# Side-chain changes in a minibinder against a bacterial DUF1284 protein

Target, a bacterial DUF1284 domain-containing protein: MIAIKPHHFVDILTALGEGHVEFQPHAYGHALHCVAEAILRDGNALLRMELGADDICQPCCHNLDGSCNDTIDTSFRPEAPKSKREWNLLIDRRWCERLGLAQDDCLTAREFCLRLRESSEDISDIYREMPRAGVLERQAKLQKGISLFLAKTAPVP

Starting minibinder, 80 residues: GPLSLLEVGATFEAPASVFDPFDDSAPPDEIARVEVERADDPGALIIKADGNKYLLELDDSSRVARNVADYYLEHVRPQR

In silico complex, binder last:
């Protein structure tokens, strides 16, 4: 079972939609590459919703006692909080509300992806602090990633 | 498309931020070793960045595709 932030799963699908098919370790030491590989390999991977430090964040150099101490660039999104923790929590709460999910809810990677397919036609309210052109590109790549993931993980007849 | 300008077999170094179109916290000074490879699909290209593999269509207009092509043209391909 994989503990994962809602936006981390969304970002993995978005990366797939961008053509990112093999992941490697990050300089921060976080586990994105391990979690992405596990999810992309197995549509039946069981996910637990985690709004705090998840399995990706746990080995990250910015994770101090279960809390992220990193900041984000706010030059192009001046209404976003500078704290990465606060920004991620804001985005994750918006995703949870849209998807009908809460802390500790469990579902498979395919089940999460199917909810996203029904709920991602317009993601502008999720990323309302972000420039519109970037959000539209993110939306298009998320939608492509959803389609690719569902095709790749479809049950064999 | 922009990726059509990349030579298969090319290797070069580029800022890691080239491959991170949505990342708010990419390390600012990280350098990636980039390799351009032929894909099985003749309409696609494989780009590797420190082993991260991107399978990109030649007509892809995503930020990753644009950033890679722009960097290649400005810093790798000789000027004429």
């Amino acid at each position: 079972m994989i503990a994962i932030k809602p936006h981390h799963f969304v970002d993995i699908l978005t990366a797939l939609g961008e053509g990112h098919v093999e992941f490697q370790p990050h300089a921060y030491g976080h586990a994105l590459h391990c979690v992405a590989e596990a999810i992309l390999r197995d549509g039946n991977a069981l996910l637990r919703m985690e709004l705090g430090a998840d399995d990706i964040c746990q080995p990250c150099c910015h994770n101090l006692d279960g809390s992220c101490n990193d900041t984000i660039d706010t030059s192009f999104r001046p209404e976003a909080p500078k704290s990465k923790r606060e920004w991620n929590l804001l985005i994750d709460r918006r995703w949870c509300e849209r998807l009908g999910l809460a802390q500790d809810d469990c579902l498979t990677a395919r089940e999460f992806c199917l909810r996203l397919r029904e709920s991602s036609e317009d993601i502008s309210d999720i990323y309302r602090e972000m420039p519109r052109a970037g959000v539209l590109e993110r939306q298009a790549k998320l939608q492509k990633g959803i389609s690719l993931f569902l095709a790749k993980t479809a049950p064999v007849p | 498309g922009p990726l059509s300008l990349l030579e298969v077999g090319a290797t070069f170094e580029a800022p890691a931020s080239v491959f991170d179109p949505f990342d708010d916290s990419a390390p600012p000074d990280e350098i990636a070793r980039v390799e351009v490879e032929r894909a099985d699909d003749p309409g696609a290209l494989i780009i590797k960045a420190d082993g991260n593999k991107y399978l990109l269509e030649l007509d892809d207009s995503s930020r990753v595709a644009r950033n890679v092509a722009d960097y290649y043209l400005e810093h790798v391909r000789p000027q004429r």

The site centred on a target loop running from G19 through Q24, with helical residues nearby. In the starting model, binder strand 4 lay along this loop, with binder K53 and L55 pairing backbone to backbone with it. A binder loop carrying P21, F22 and D24 reached target T14, E18, R77 and R138, while binder D60 and the start of helix 1 met target E18, E137 and K141.

All structures and binding outcomes here were computed, and none came from an assay. Each variant was made from and compared with the best design at that point, called the parent.

## 1. N to R at position 52, R to Q at position 63

Versus the parent, this variant was predicted to be by far the weaker binder. Binder N52, on strand 4, had hydrogen bonded to target H20 and the Q24 backbone, and binder R63, in helix 1, had formed a salt bridge with target E137. The variant could not be placed reliably. A long arginine may not reproduce asparagine's close hydrogen bonds, and glutamine lacks the charge for a salt bridge, so either change could have been responsible.

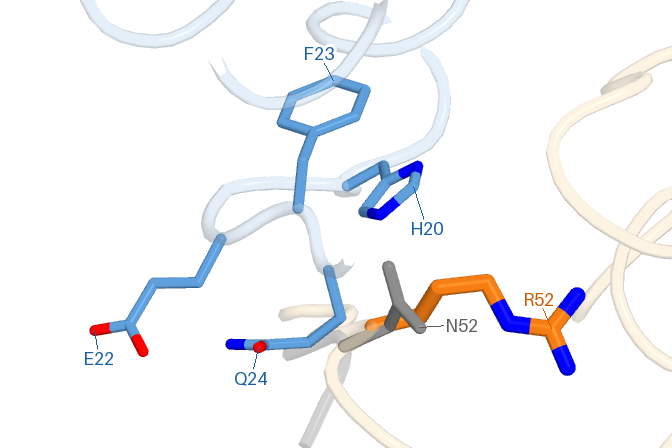
N to R at position 52, laid onto the parent's pose, with the old side chain gray, the new one orange and target H20, E22, F23 and Q24 blue. Dashes in these pictures mark polar contacts in a single prediction; a bond that most other predictions lack is treated as absent in the text.

## 2. F to Y at position 22, Y to L at position 54

Predicted binding after these changes was far worse than the parent's. Binder F22 had rested against target T14 and R138, and binder Y54 against target G19 and H20. No dependable complex emerged. The added hydroxyl at 22 may have fitted poorly, or leucine may have been a poor substitute for a flat ring against the target loop.

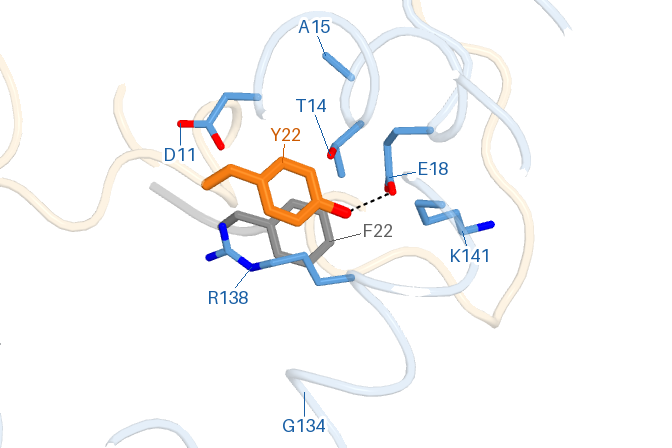
F to Y at position 22, with target residues including T14, E18 and R138.

## 3. E to V at position 30, K to H at position 53

These changes were examined together, and computed binding was greatly diminished. Binder E30 had only grazed target A27, whereas binder K53 had paired with and packed against target V21 and E22. The shorter, mostly neutral histidine was therefore the likelier cause, although the variant gave no trustworthy pose to confirm it.

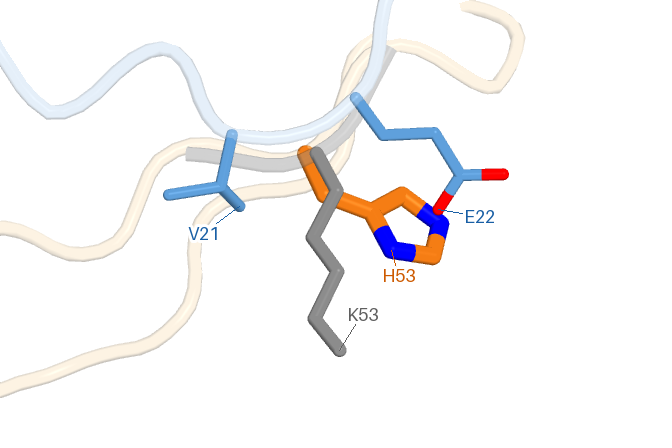
K to H at position 53, beside target V21 and E22.

## 4. I to R at position 31, K to R at position 53

For predicted binding, this pair was harmful. Binder I31, on strand 2, had made no lasting target contact, and the variant's placement was uncertain. Arginine kept the charge at 53, but its broader tip may have suited target V21 and E22 less well. A charge replacing the hydrophobic residue at 31 could also have disturbed the binder's fold.

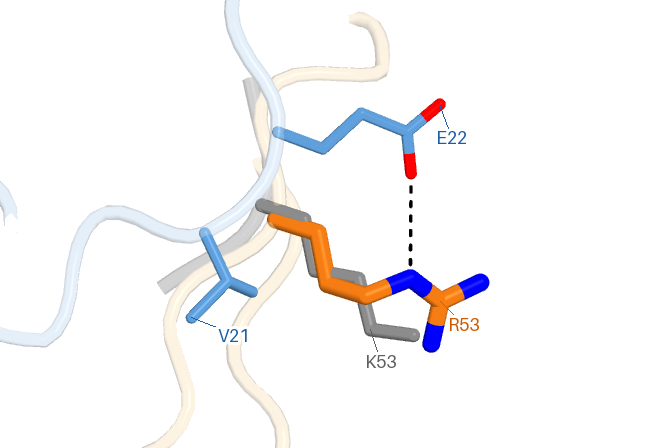
K to R at position 53, beside target V21 and E22.

## 5. E to D at position 30

This change left the binder's modelled grip about as it was. Shortening the acidic loop residue removed only a glancing contact with target A27, which apparently contributed little. The starting design remained the parent.

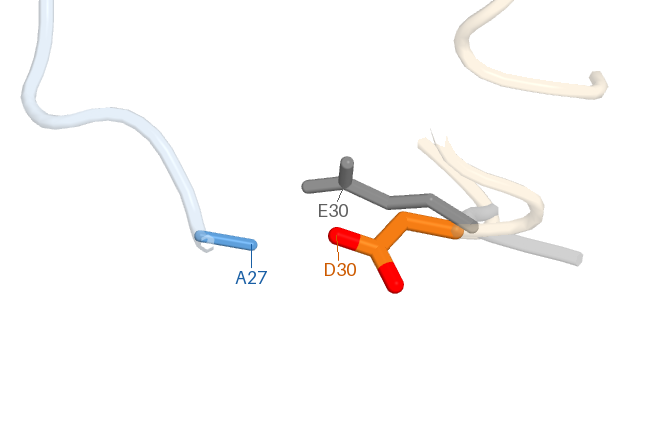
E to D at position 30, near target A27.

## 6. K to R at position 48

Versus the parent, the R48 variant was predicted to be the stronger binder. On strand 3, lysine had made no persistent target contact, whereas arginine formed a salt bridge with target E22, plausibly through its longer reach. That bridge may not have been the whole reason, because other contacts moved too. Binder D23 met target F76, binder D24 approached the like-charged target D11, and binder G51 lost its hydrogen bond to target Q24. R48 was carried forward.

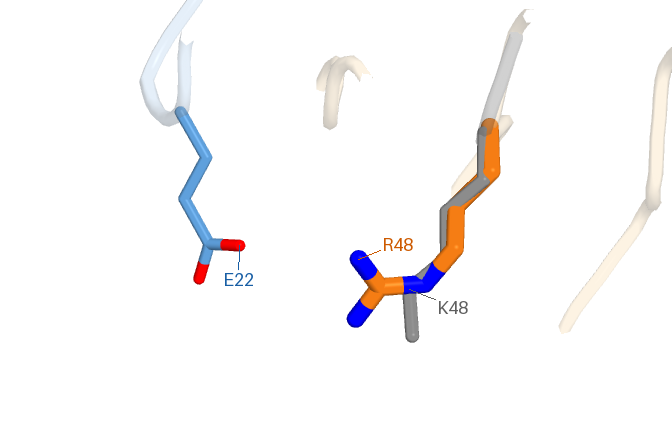
K to R at position 48, with target E22.

## 7. E to I at position 30

Computed binding after this change was on par with the parent's. Like glutamate, isoleucine only brushed target A27, suggesting that charge mattered little here. A new backbone hydrogen bond from binder R63 to target E18 brought no evident benefit, and the change was not kept.

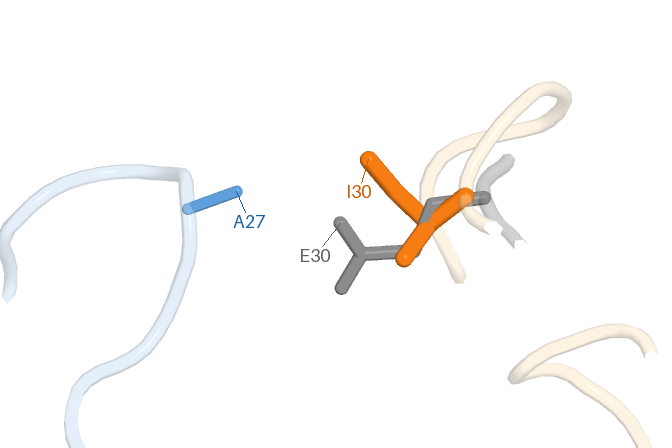
E to I at position 30, near target A27.

## 8. L to M at position 56

Predicted binding was essentially unaffected by this change. Although on strand 4, binder L56 had scarcely reached target E18 and G19, and methionine merely skimmed E18. Binder E57 gained a salt bridge with target K144, while binder V64 lost a backbone hydrogen bond to target E18. The parent kept leucine.

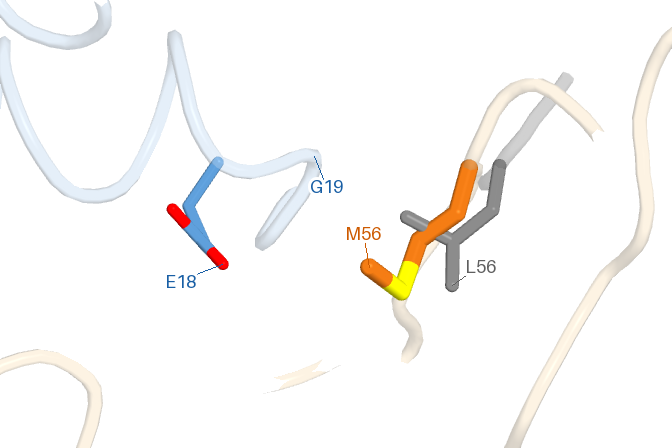
L to M at position 56, near target E18 and G19.

## 9. A to G at position 26, R to Y at position 48

For modelled binding, these changes were inconsequential. Binder G26, in a loop, made marginal contact with target Y28, and tyrosine at 48 gave up the salt bridge with target E22. Binder G51 regained its hydrogen bond to target Q24, which may have compensated. The bridge thus appeared dispensable in this combination, and the parent was retained.

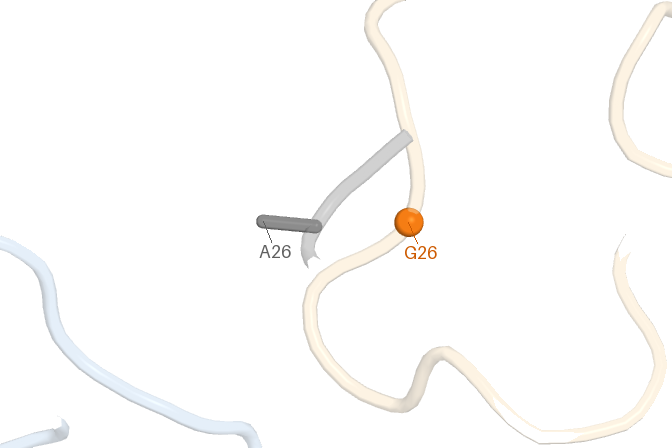
A to G at position 26, with the parent laid onto the new pose and no target residue near enough to draw.

## 10. K to L at position 53, Y to E at position 54

With these changes, the binder's predicted grip was greatly loosened. Parent K53 had both paired with the target loop and formed a salt bridge with its E22, while parent Y54 covered target G19 and H20. No reliable pose was found. Removing a positive charge and replacing a ring with an acid probably suited this acidic stretch of the target poorly, but the effects were not separated.

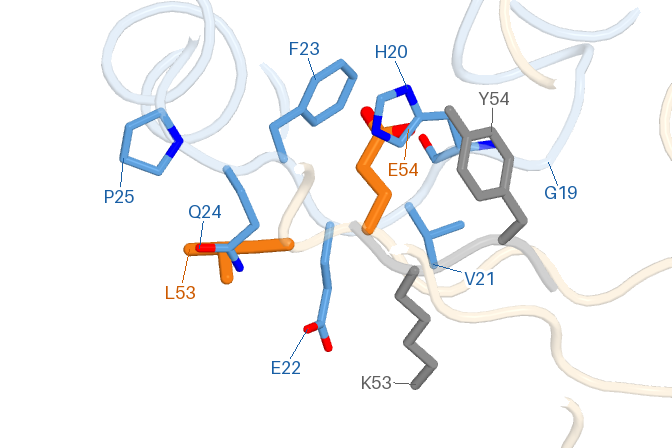
K to L at position 53 and Y to E at position 54, laid onto the parent's pose beside target G19 through P25.

## 11. F to D at position 22, I to V at position 46

Versus the parent, this variant was predicted to be an equally good binder. Aspartate at 22 lost the ring's packing against target T14 and R138 and only grazed target M130 and R138. Binder position 46, on strand 3, had no steady contact with either side chain. The ring at 22 seemed less important than its contacts suggested. Neither change was kept.

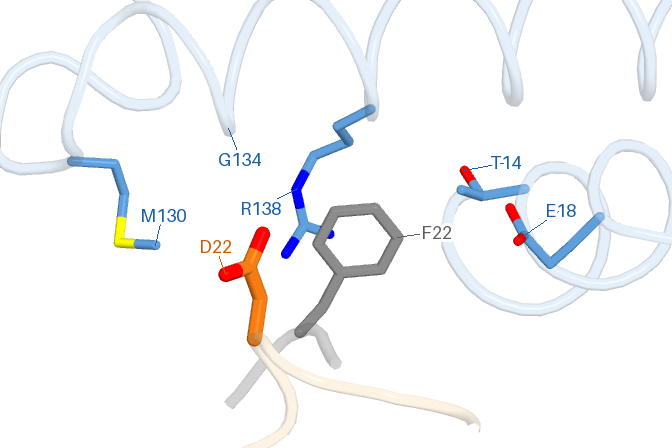
F to D at position 22, with target residues including T14, M130 and R138.

## 12. A to L at position 26, K to R at position 53

Modelled binding after these changes was worse than the parent's. Binder A26 had held no stable target contact, and the variant could not be positioned with confidence. Arginine at 53 had now accompanied a loss with different partner changes, suggesting that positive charge alone did not reproduce lysine's fit against target V21 and E22.

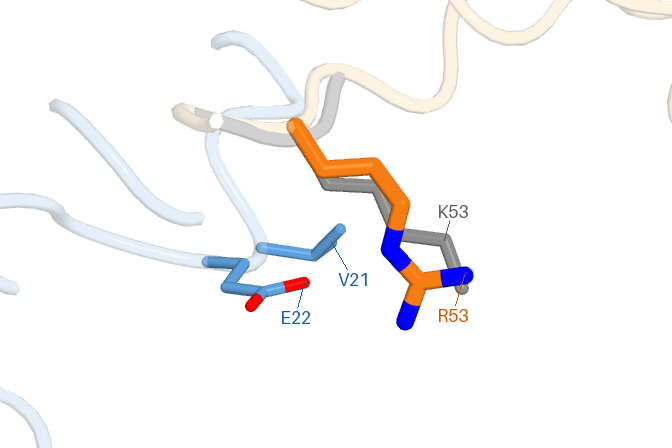
K to R at position 53, with target V21 and E22.

## 13. A to E at position 10, Y to F at position 54

This pair was examined, and predicted binding was enhanced. Binder F54 lay against target G19 and H20 as tyrosine had, so that packing needed no hydroxyl. Position 10, on binder strand 1, stayed out of steady contact. Elsewhere, binder F22 reached target E18, binder G51 bonded to target Q24, and binder D60 formed a salt bridge with target K144, while binder D24 lost one with target R138. Neither change could be credited alone, and both were carried forward.

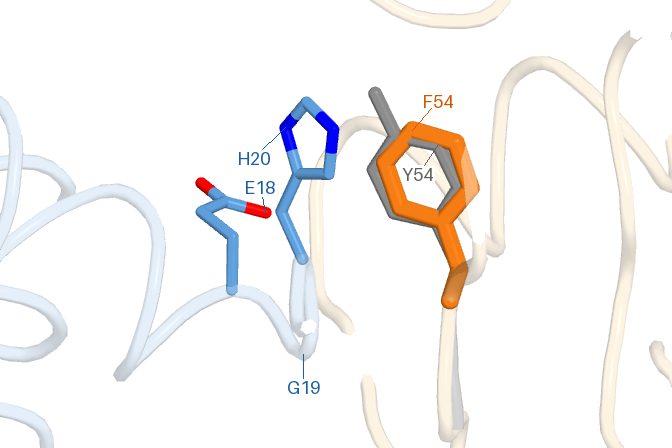
Y to F at position 54, with target E18, G19 and H20.

## 14. F to S at position 54

For computed binding, this change was very harmful. Without the ring that had covered target G19 and H20, the binder found no convincing placement. Glycine leaves the backbone exposed and histidine offers a flat face, a surface that small, polar serine probably could not cover. This single change fitted the earlier losses involving leucine and glutamate here.

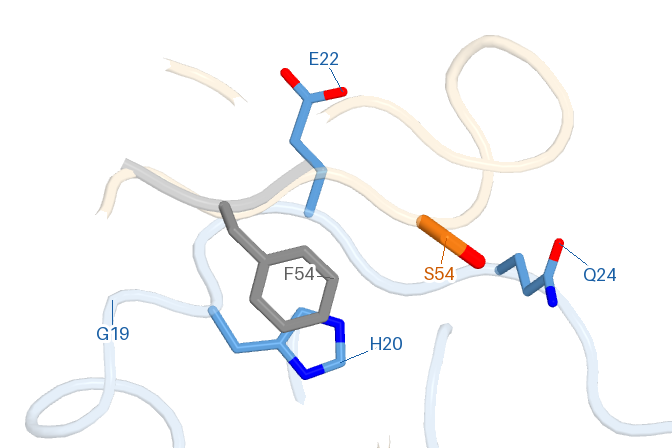
F to S at position 54, laid onto the parent's pose near target G19, H20, E22 and Q24.

## 15. V to A at position 18, S to Y at position 62

These changes tightened the binder's predicted grip. In the loop before helix 1, binder S62 had hardly reached target E18 and K141, whereas tyrosine packed against target E18, E137, R138 and K141. Such long charged side chains offer carbon-rich stems on which a ring can rest. Binder position 18 made no steady contact before or after, so Y62 was the likelier contributor, though it was not tested alone. The pose also shifted, bringing binder F22 to target L32 and binder D23 to target R138. Both changes were kept.

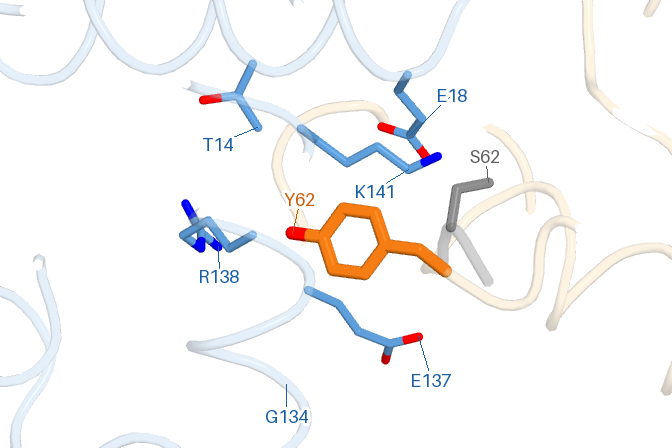
S to Y at position 62, with the parent laid onto the new pose and target residues including E18, E137, R138 and K141.

## 16. P to L at position 21, S to P at position 25

Versus the parent, this variant was predicted to be much the stronger binder. Binder P21 had touched target H20 and L32, and leucine retained the H20 contact. Binder S25 had hydrogen bonded to target K84, whereas the backbone of P25 bonded to target H26. The pose shifted again, and binder D23 left target R138 to pack against target I72, form a salt bridge with R77 and hydrogen bond to K84. Because proline restricts the backbone, relocating it may have reshaped the loop to suit this surface. Both changes were carried forward.

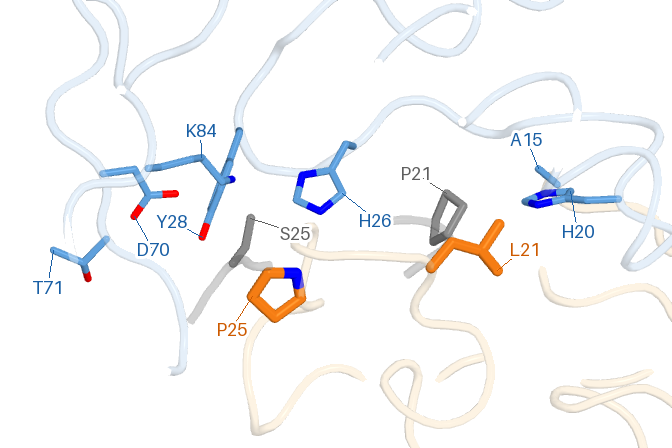
P to L at position 21 and S to P at position 25, with target residues including H20, H26 and K84.

## 17. G to S at position 51, R to E at position 63

Predicted binding after these changes was far worse than the parent's. Binder S51 preserved the backbone hydrogen bond to target Q24, but binder E63 lost the one to target E18. Binder N52 and L55 also lost their packing against target H20 and V21, respectively. An acid near target E18 and E137 may have been repelled, or serine may have strained the turn into strand 4.

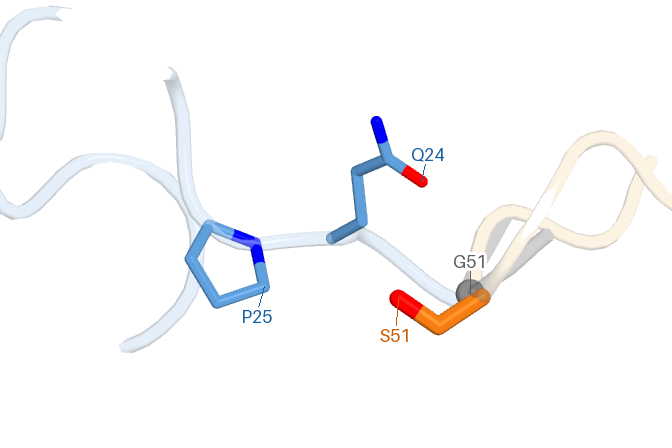
G to S at position 51, beside target Q24 and P25.

## 18. L to F at position 21, R to K at position 66

Computed binding was essentially unaffected by this pair. Binder F21 exchanged leucine's contact with target H20 for broader packing against target D11, I12, A15, F23 and L32. In helix 1, binder K66 lost arginine's salt bridge with target E137. A gain and a loss may have cancelled, or both may have been minor. Neither change was kept.

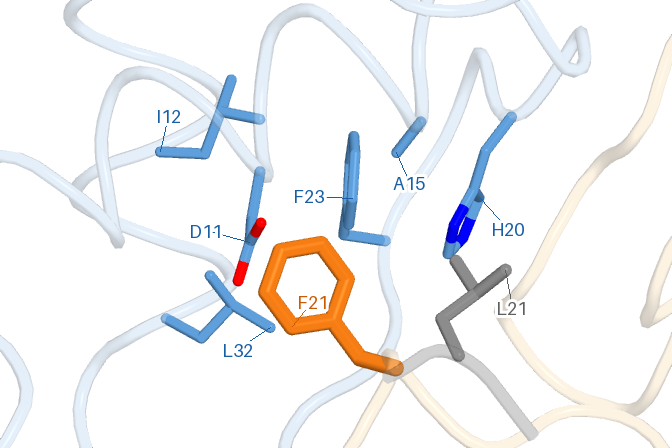
L to F at position 21, among target D11, I12, A15, H20, F23 and L32.

## 19. L to F at position 21, D to V at position 60

For predicted binding, these changes were inconsequential. Binder F21 again lay against target D11, A15 and L32, while valine at 60 gave up the salt bridges with target K141 and K144. Added packing once more coincided with lost charge pairing, leaving the value of phenylalanine alone unresolved. The parent was retained.

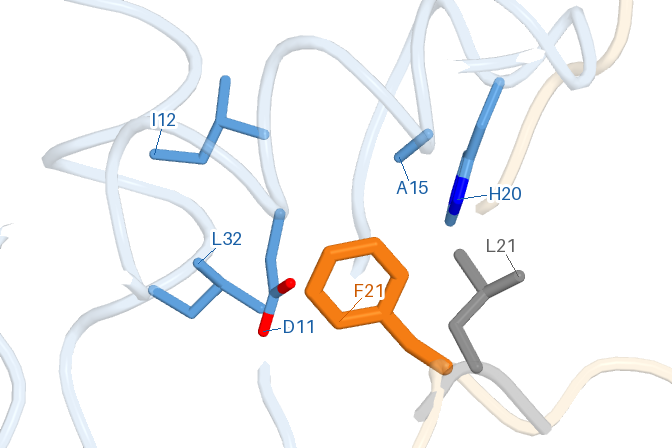
L to F at position 21, among target D11, I12, A15, H20 and L32.

## The best design and what the predictions favored

The best design overall was variant 16: GPLSLLEVGETFEAPASAFDLFDDPAPPDEIARVEVERADDPGALIIRADGNKFLLELDDSYRVARNVADYYLEHVRPQR

It carried E10, A18, L21, P25, R48, F54 and Y62. It was predicted to bind far better than the starting design, with a confidently modelled interface.

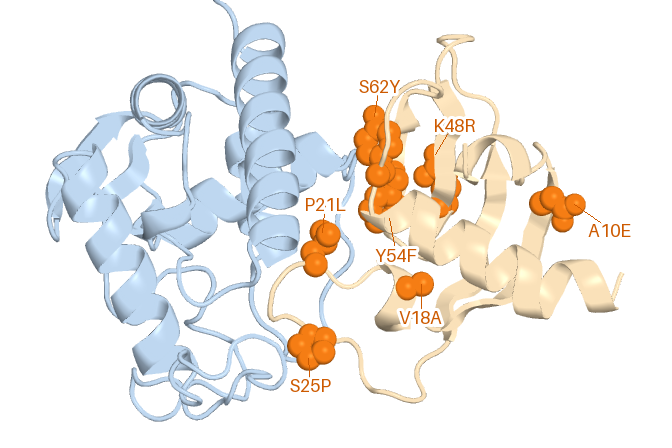
The final complex, with the target pale blue, the binder pale orange and side chains that differ from the start as orange spheres.

Above all, the predictions favored a binder strand paired with the target's G19 to Q24 loop, with an aromatic ring at binder position 54 over target G19 and H20. They also favored keeping binder K53 beside target V21 and E22, although it was never changed alone. Binder N52 and L55 completed the strand's contacts, and R48 improved on lysine, though its salt bridge appeared replaceable.

Around that strand, the favored designs placed binder Y62 against target E18 and combined binder L21 with P25 in a loop reaching target H26, I72, R77 and K84. These preferences came from paired changes. Binder positions 30 and 56 tolerated single changes without gain, and position 22 did not appear to need its ring.

The predictions argued against non-aromatic residues at binder position 54 and against replacing K53, even with arginine. They also disfavored losing binder R63 together with a change at G51 or N52.